# Side-chain choices in a minibinder against a bacterial nucleotidyltransferase

The site on this bacterial nucleotidyltransferase posed a mixed chemical problem. Exposed leucine, phenylalanine and valine side chains lay beside a cluster of mostly basic residues, so a partner had to cover a greasy surface while accommodating charges that prefer water. An 85-residue minibinder was varied against this site, and each mutant was compared with the incumbent, the best design up to that point. All structures and outcomes were computational predictions, and none was confirmed by experiment.

Target sequence: MERDEALKILSEHKAEFREKHGVKSIAIFGSTARDEARPDSDVDILVEFEPNAEIGLFEFVRFKRRLERTLNCQVDLTTTGGLVPQLRDRILEEAHYAR

Starting binder: NNPPGESEEDRIRIAIAVAHAAAEMAKFRGIPVSEEKANRMFSLYDRLKAKNPRISYFPPESFPASKANILRTIDYADKILKPLQ

Co-folded model of the target and the binder:
């Protein structure tokens, strides 16, 4: 999937993601963000949830499956808190946020 | 008003993915979980992955779930999945 196509689709659904899933921000990183993705590449997505959303594992997995349906691609979903420290700065620098 | 419905098949697939992730997180962190429950969850995931190799996998570190959330998730997922065994 191409970067700008993925960002457009995410932006179109951002209100729903906020209202139904507590999403504060959502970005693409990795090969999709660099426009180096192959046709079968997973889309790497970085999400931040509202602090008061109380997101647990069920809610996280439901959102991941919602993204996969919306993009028609496999998604590798990660939170900022889930980033290993060694990779955090690199990922945050390459991230492209849906507006 | 036509909210996206969660089909029974989707509910089961979500429960299998969540149960697998929670059991792996518990194992990774040394959180005690019933061996019977954990083995059931790993077995169901493996059988689904054999039929659908593109099923989602969640590395234990990708979402920093609390110990309490992991344990509640395992118990709740077990209730959904137990009738499948």
């Amino acid at each position: 999937m191409e970067r700008d196509e993925a960002l457009k689709i995410l932006s179109e659904h951002k209100a729903e993601f906020r209202e139904k899933h507590g999403v504060k921000s959502i970005a693409i990183f990795g090969s999709t963000a660099r426009d180096e993705a192959r046709p079968d590449s997973d889309v790497d997505i970085l999400v931040e949830f509202e602090p008061n959303a109380e997101i647990g594992l069920f809610e996280f997995v439901r959102f991941k499956r919602r993204l996969e349906r919306t993009l028609n691609c496999q998604v590798d979903l990660t939170t900022t808190g889930g980033l290993v420290p060694q990779l955090r700065d690199r990922i945050l620098e390459e991230a492209h946020y849906a507006r | 008003n036509n909210p996206p419905g969660e089909s029974e098949e989707d509910r089961i697939r979500i429960a299998i993915a969540v149960a697998h992730a929670a059991a792996e997180m518990a194992k990774f962190r040394g959180i005690p979980v019933s061996e019977e429950k954990a083995n059931r969850m790993f077995s169901l995931y493996d059988r689904l992955k054999a039929k659908n190799p593109r099923i989602s996998y969640f590395p234990p570190e990708s979402f920093p779930a609390s110990k309490a959330n992991i344990l509640r998730t395992i118990d709740y997922a077990d209730k959904i999945l137990k009738p499948l065994q």

In the starting model, binder helix 1 ran along the target's helical stretch from L57 to R69. A long binder loop reached target F60, K64 and T79, while helix 3 met target L57 and F58.

## Helix 1 and the target's arginines

The first mutant, D10E, left the computed ranking essentially unchanged. On helix 1, the aspartate had formed salt bridges with target R65 and R69. Glutamate, one methylene longer, kept them and also rested against R65. Either acid appeared to suit the position, and the starting design remained the incumbent.

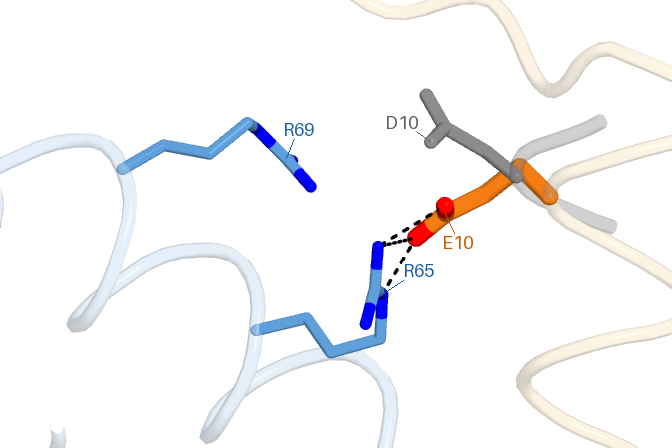
D10E beside target R65 and R69, with the old side chain in gray, the new one in orange and target residues in blue. Each close-up shows one of several predicted models, with close polar atoms joined by dashes; a bond that most other predictions lack is treated as absent in the text.

E6R/E61Q underperformed in silico and could not be placed reliably on the target. Binder E6, in the N-terminal loop, had paired with target R62, whereas the loop residue E61 had only grazed target G82. Repulsion between arginines was a plausible cause, although the swaps were not tested separately.

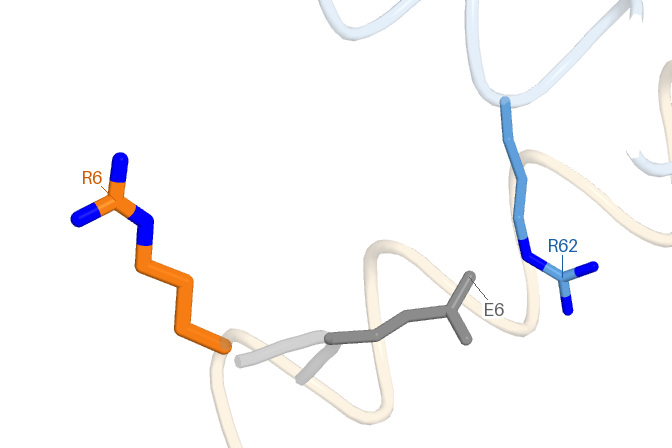
E6R near target R62, with the mutant laid onto the earlier design's pose.

D10E/A17I was computed to be favorable and became the incumbent. Binder E10 retained the salt bridges to target R65 and R69. Further along helix 1, A17 had scarcely reached target V61, but isoleucine lay against V61 and R65. Since D10E alone had been neutral, the gain probably came from I17, whose larger hydrocarbon group could cover the valine and the arginine's aliphatic stem. It came despite lost contacts between binder P64 and target G81, and between binder N69 and the backbone of target L57.

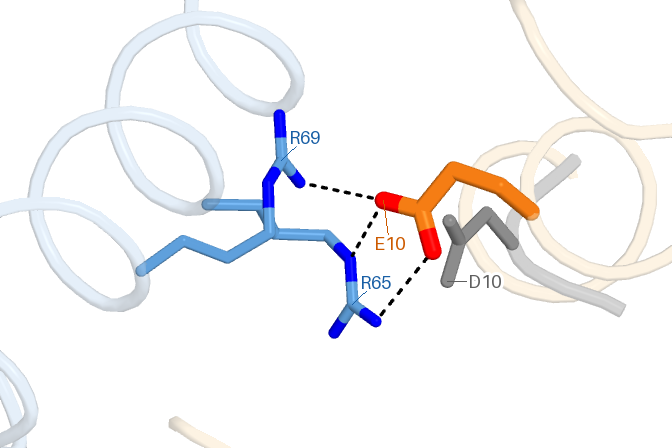
The D10E swap of this mutant, with target R65 and R69.

## The hydrophobic patch and its rim

F63L was expected to hurt. From the binder's long loop, phenylalanine had spread across target I55, G56, L57, F60 and T79, of which leucine reached only L57 and F60. Binder I17 also lost touch with target R65, and binder S56 lost its hydrogen bond to target E68. The position seemed to need the breadth of the ring as well as its hydrophobicity.

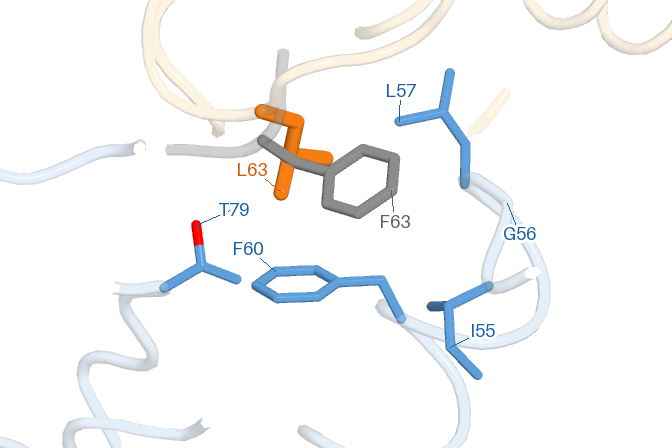
F63L among target I55, G56, L57, F60 and T79.

V18I underperformed by a wide margin in silico. The valine on helix 1 had nestled against target L57, F58 and V61, and with isoleucine no dependable arrangement of the complex emerged. Both side chains are nonpolar and β-branched, which suggested that there was no room for the extra carbon.

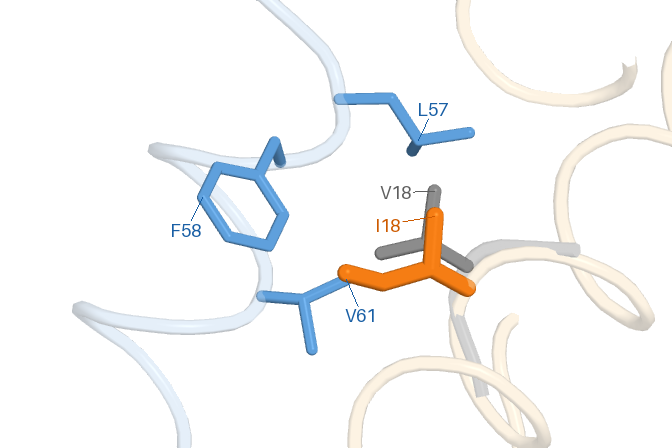
V18I with target L57, F58 and V61.

At the same position, V18K was computed to be strongly unfavorable. Again the binder's placement was uncertain, so no new contacts could be assigned. Lysine would presumably have crowded the space beside target L57, F58 and V61, with the added cost of removing a charge from water.

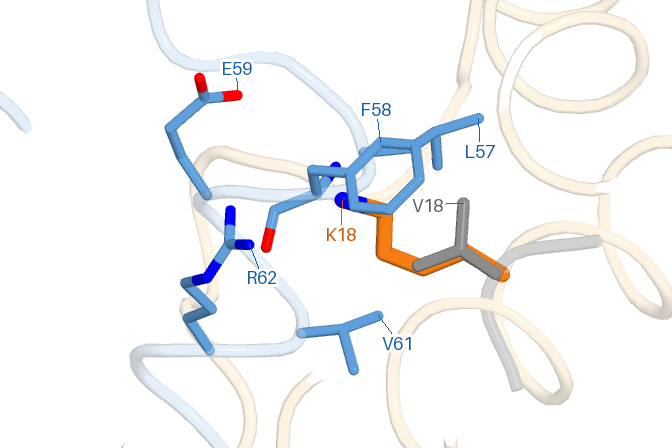
V18K laid onto the earlier design's pose, near target L57, F58, E59, V61 and R62.

N1Q/S56W was expected neither to help nor to hurt, and it was not retained. The binder's first residue gave up a backbone hydrogen bond with target R62. In the long loop, S56 had hydrogen-bonded to target K64 and E68, whereas tryptophan leaned on V61 and K64. Binder P64 and N69 recovered their original contacts, while I17 came away from target V61 and R65. These gains and losses may have cancelled.

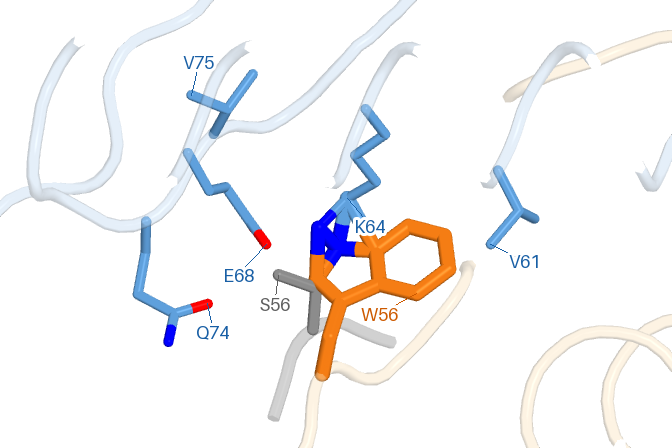
S56W with target V61, K64, E68, Q74 and V75.

The computed effect of M25V was unfavorable. Methionine had extended from helix 1 to target L57, but valine made no consistent contact, and binder F63 slipped off target I55. The shorter side chain probably could not span the gap.

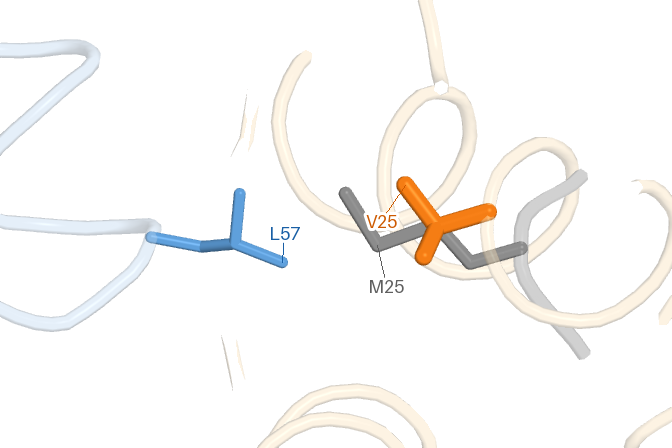
M25V beside target L57.

## The long loop and neighboring contacts

The binder swap F58V outperformed the incumbent by a large margin in silico and replaced it. The loop phenylalanine had touched target L57, F60 and V61. Valine lay against target K64 instead, and binder S56 gained a hydrogen bond to target R65. Removing the ring may have let the loop settle more comfortably, though the contacts alone did not explain so large a gain.

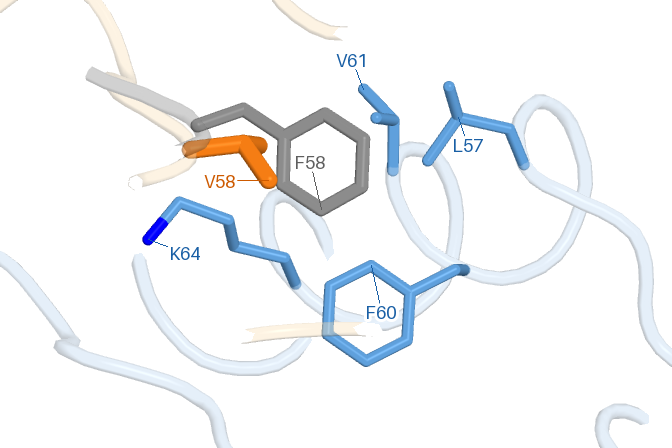
Binder F58V with target L57, F60, V61 and K64.

P53N was computed to be unfavorable. This loop proline had made no lasting contact with the target. Asparagine merely brushed target Q74, and the bond from binder S56 to target R65 disappeared. Because proline restricts the backbone, it may have served by holding the loop in shape.

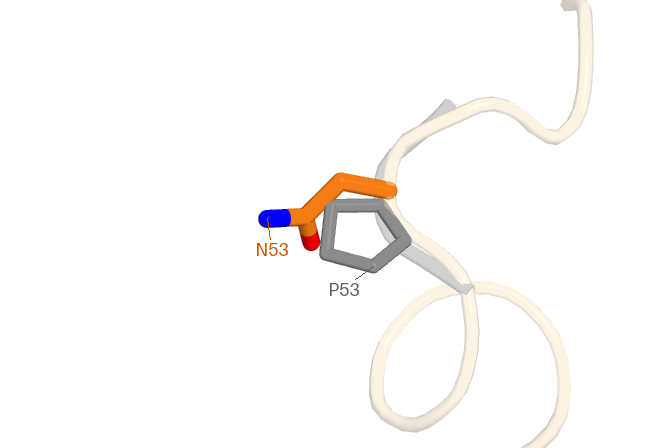
P53N, with no target residue near enough to be drawn.

N1Q/I55S underperformed in silico. Binder N1 exchanged its backbone hydrogen bond with target R62 for a glancing contact. In the loop, I55 had skimmed target R65 and Q74, and serine skimmed only Q74. Binder R13 gained contact with target R65, and binder S62 a backbone hydrogen bond to target T79, but I17 and S56 lost their hold on R65. Disturbance around that arginine was a possible cause, and neither swap could be blamed alone.

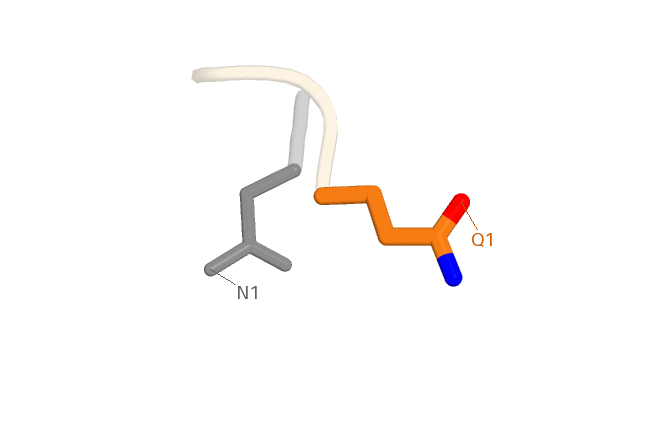
N1Q, with no target residue within drawing distance.

I17N/S56E was expected to hurt severely. Asparagine abandoned the packing that binder I17 had made on target V61 and R65. Glutamate replaced the serine's hydrogen bonds with a salt bridge to target R65, but brought its negative charge close to target E68. Binder V58 also left target K64, and new contacts from binder I14, A65 and N69 did not compensate. Lost nonpolar cover and charge repulsion could each have contributed.

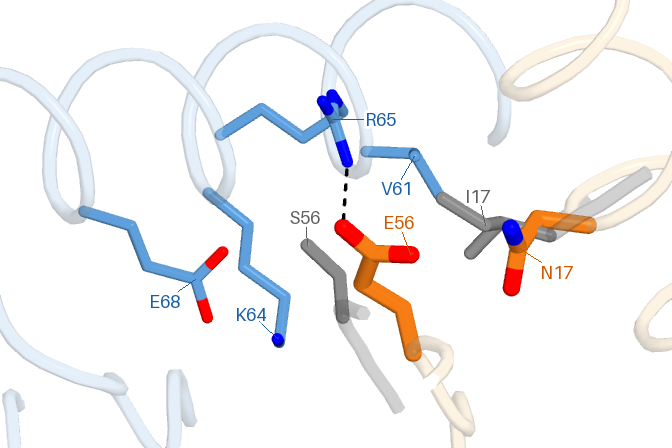
I17N and S56E with target V61, K64, R65 and E68.

For S56Y, the computed effect was strongly unfavorable. Tyrosine rested on target K64 but forfeited the serine's hydrogen bonds to R65 and E68. Binder I17 parted from target R65, and binder V58 from target K64. Bulk alone was an inadequate explanation, since tryptophan had been tolerated alongside N1Q. That mutant still had phenylalanine at binder position 58, so the loop may have depended more on serine after F58V.

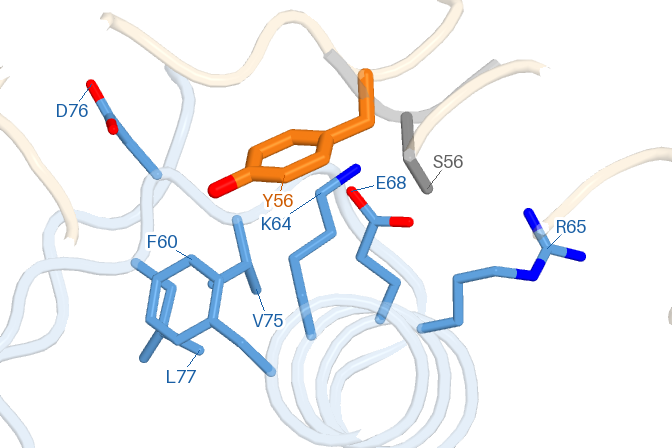
S56Y among target F60, K64, R65, E68, V75, D76 and L77.

## Helix 1 and the loop around the target helix

A15I/V18A/P64K outperformed the incumbent in silico and was carried forward. On helix 1, isoleucine turned a marginal contact with target F58 into real packing, while A18 kept target L57 and F58 but released V61. In the loop, P64 had lain against target T79, G81 and G82, whereas lysine only grazed T79 and G81. Binder A65 met target L57, and binder N69 touched target G56 and bonded to the L57 backbone, although binder I80 lost target F58. Shifting bulk from position 18 to 15 may have seated the helix better, but no swap was isolated.

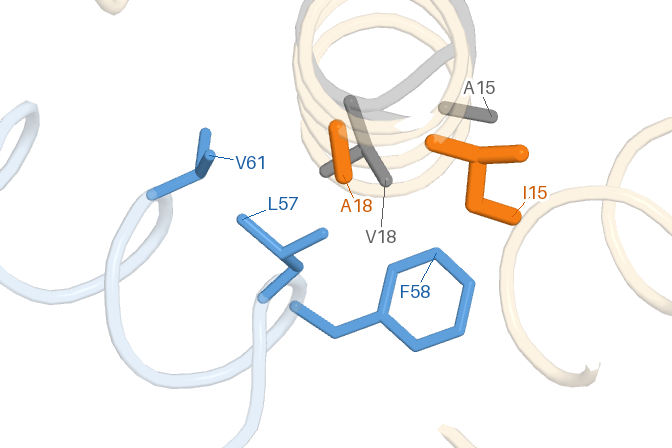
A15I and V18A with target L57, F58 and V61.

E6Q/E10Q/I14Q underperformed heavily in silico. Binder position 6 lost its salt bridge to target R62, and position 10 traded those to target R65 and R69 for hydrogen bonding with R65. Binder I14 had covered target F58, V61 and R62, but glutamine reached only R62. The bond from binder S56 to target R65 also broke. Neutral amides seemed poor substitutes for this combination of charge and nonpolar surface, though the share of each swap remained unknown.

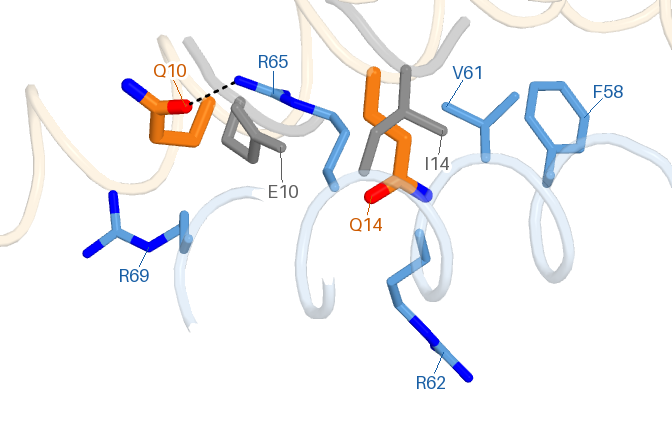
E10Q and I14Q with target F58, V61, R62, R65 and R69.

V58K was expected to hurt. In the incumbent, this loop valine sat against target F60 and K64, whereas lysine found no steady partner. Binder P60 gained target F60 and binder S62 bonded to target T79, but binder I14 lost target F58, and S56 lost target K64 and R65. A flexible cation was probably ill suited to a spot between a nonpolar ring and another lysine.

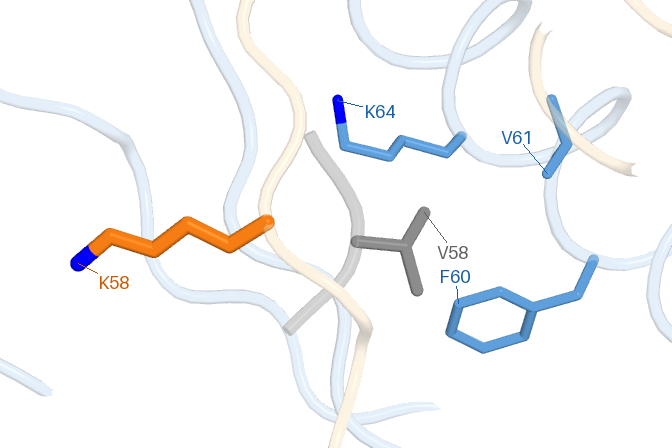
V58K with target F60, V61 and K64.

## The interface as a whole

The best design overall was D10E/A15I/A17I/V18A/F58V/P64K. It far outperformed the starting binder in silico, and its interface was predicted with confidence.

Final binder: NNPPGESEEERIRIIIIAAHAAAEMAKFRGIPVSEEKANRMFSLYDRLKAKNPRISYVPPESFKASKANILRTIDYADKILKPLQ

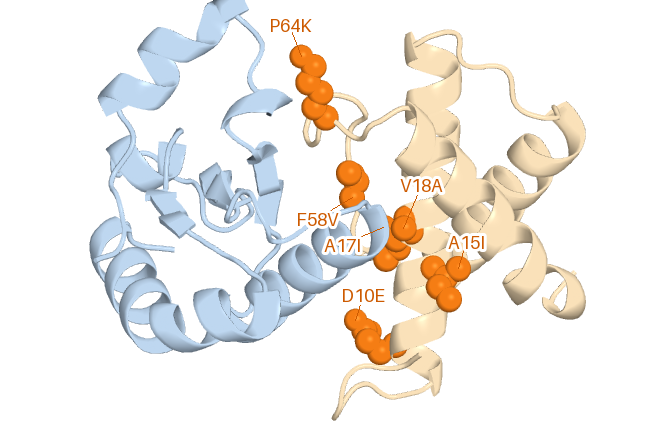
The final complex, with the target in pale blue, the binder in pale orange and side chains that differ from the start as orange spheres.

The predictions favored closely fitted nonpolar cover over target L57, F58, F60 and V61. On the binder this meant isoleucines at 14, 15 and 17, a small residue at 18, the reach of methionine at 25 and a broad ring at 63, supported by N69, T73 and Y76 on helix 3. They also favored acids at binder positions 6 and 10, facing target R62, R65 and R69. In the long loop they preferred proline at 53, a compact valine at 58 and, alongside it, a serine at 56 that could hydrogen-bond to target R65 and E68. The changes to avoid in the binder, on this computed evidence, were exceeding valine's size at 18, shrinking 25 or 63, placing lysine at 58, and introducing combinations that stripped the acids or made 14 or 17 polar.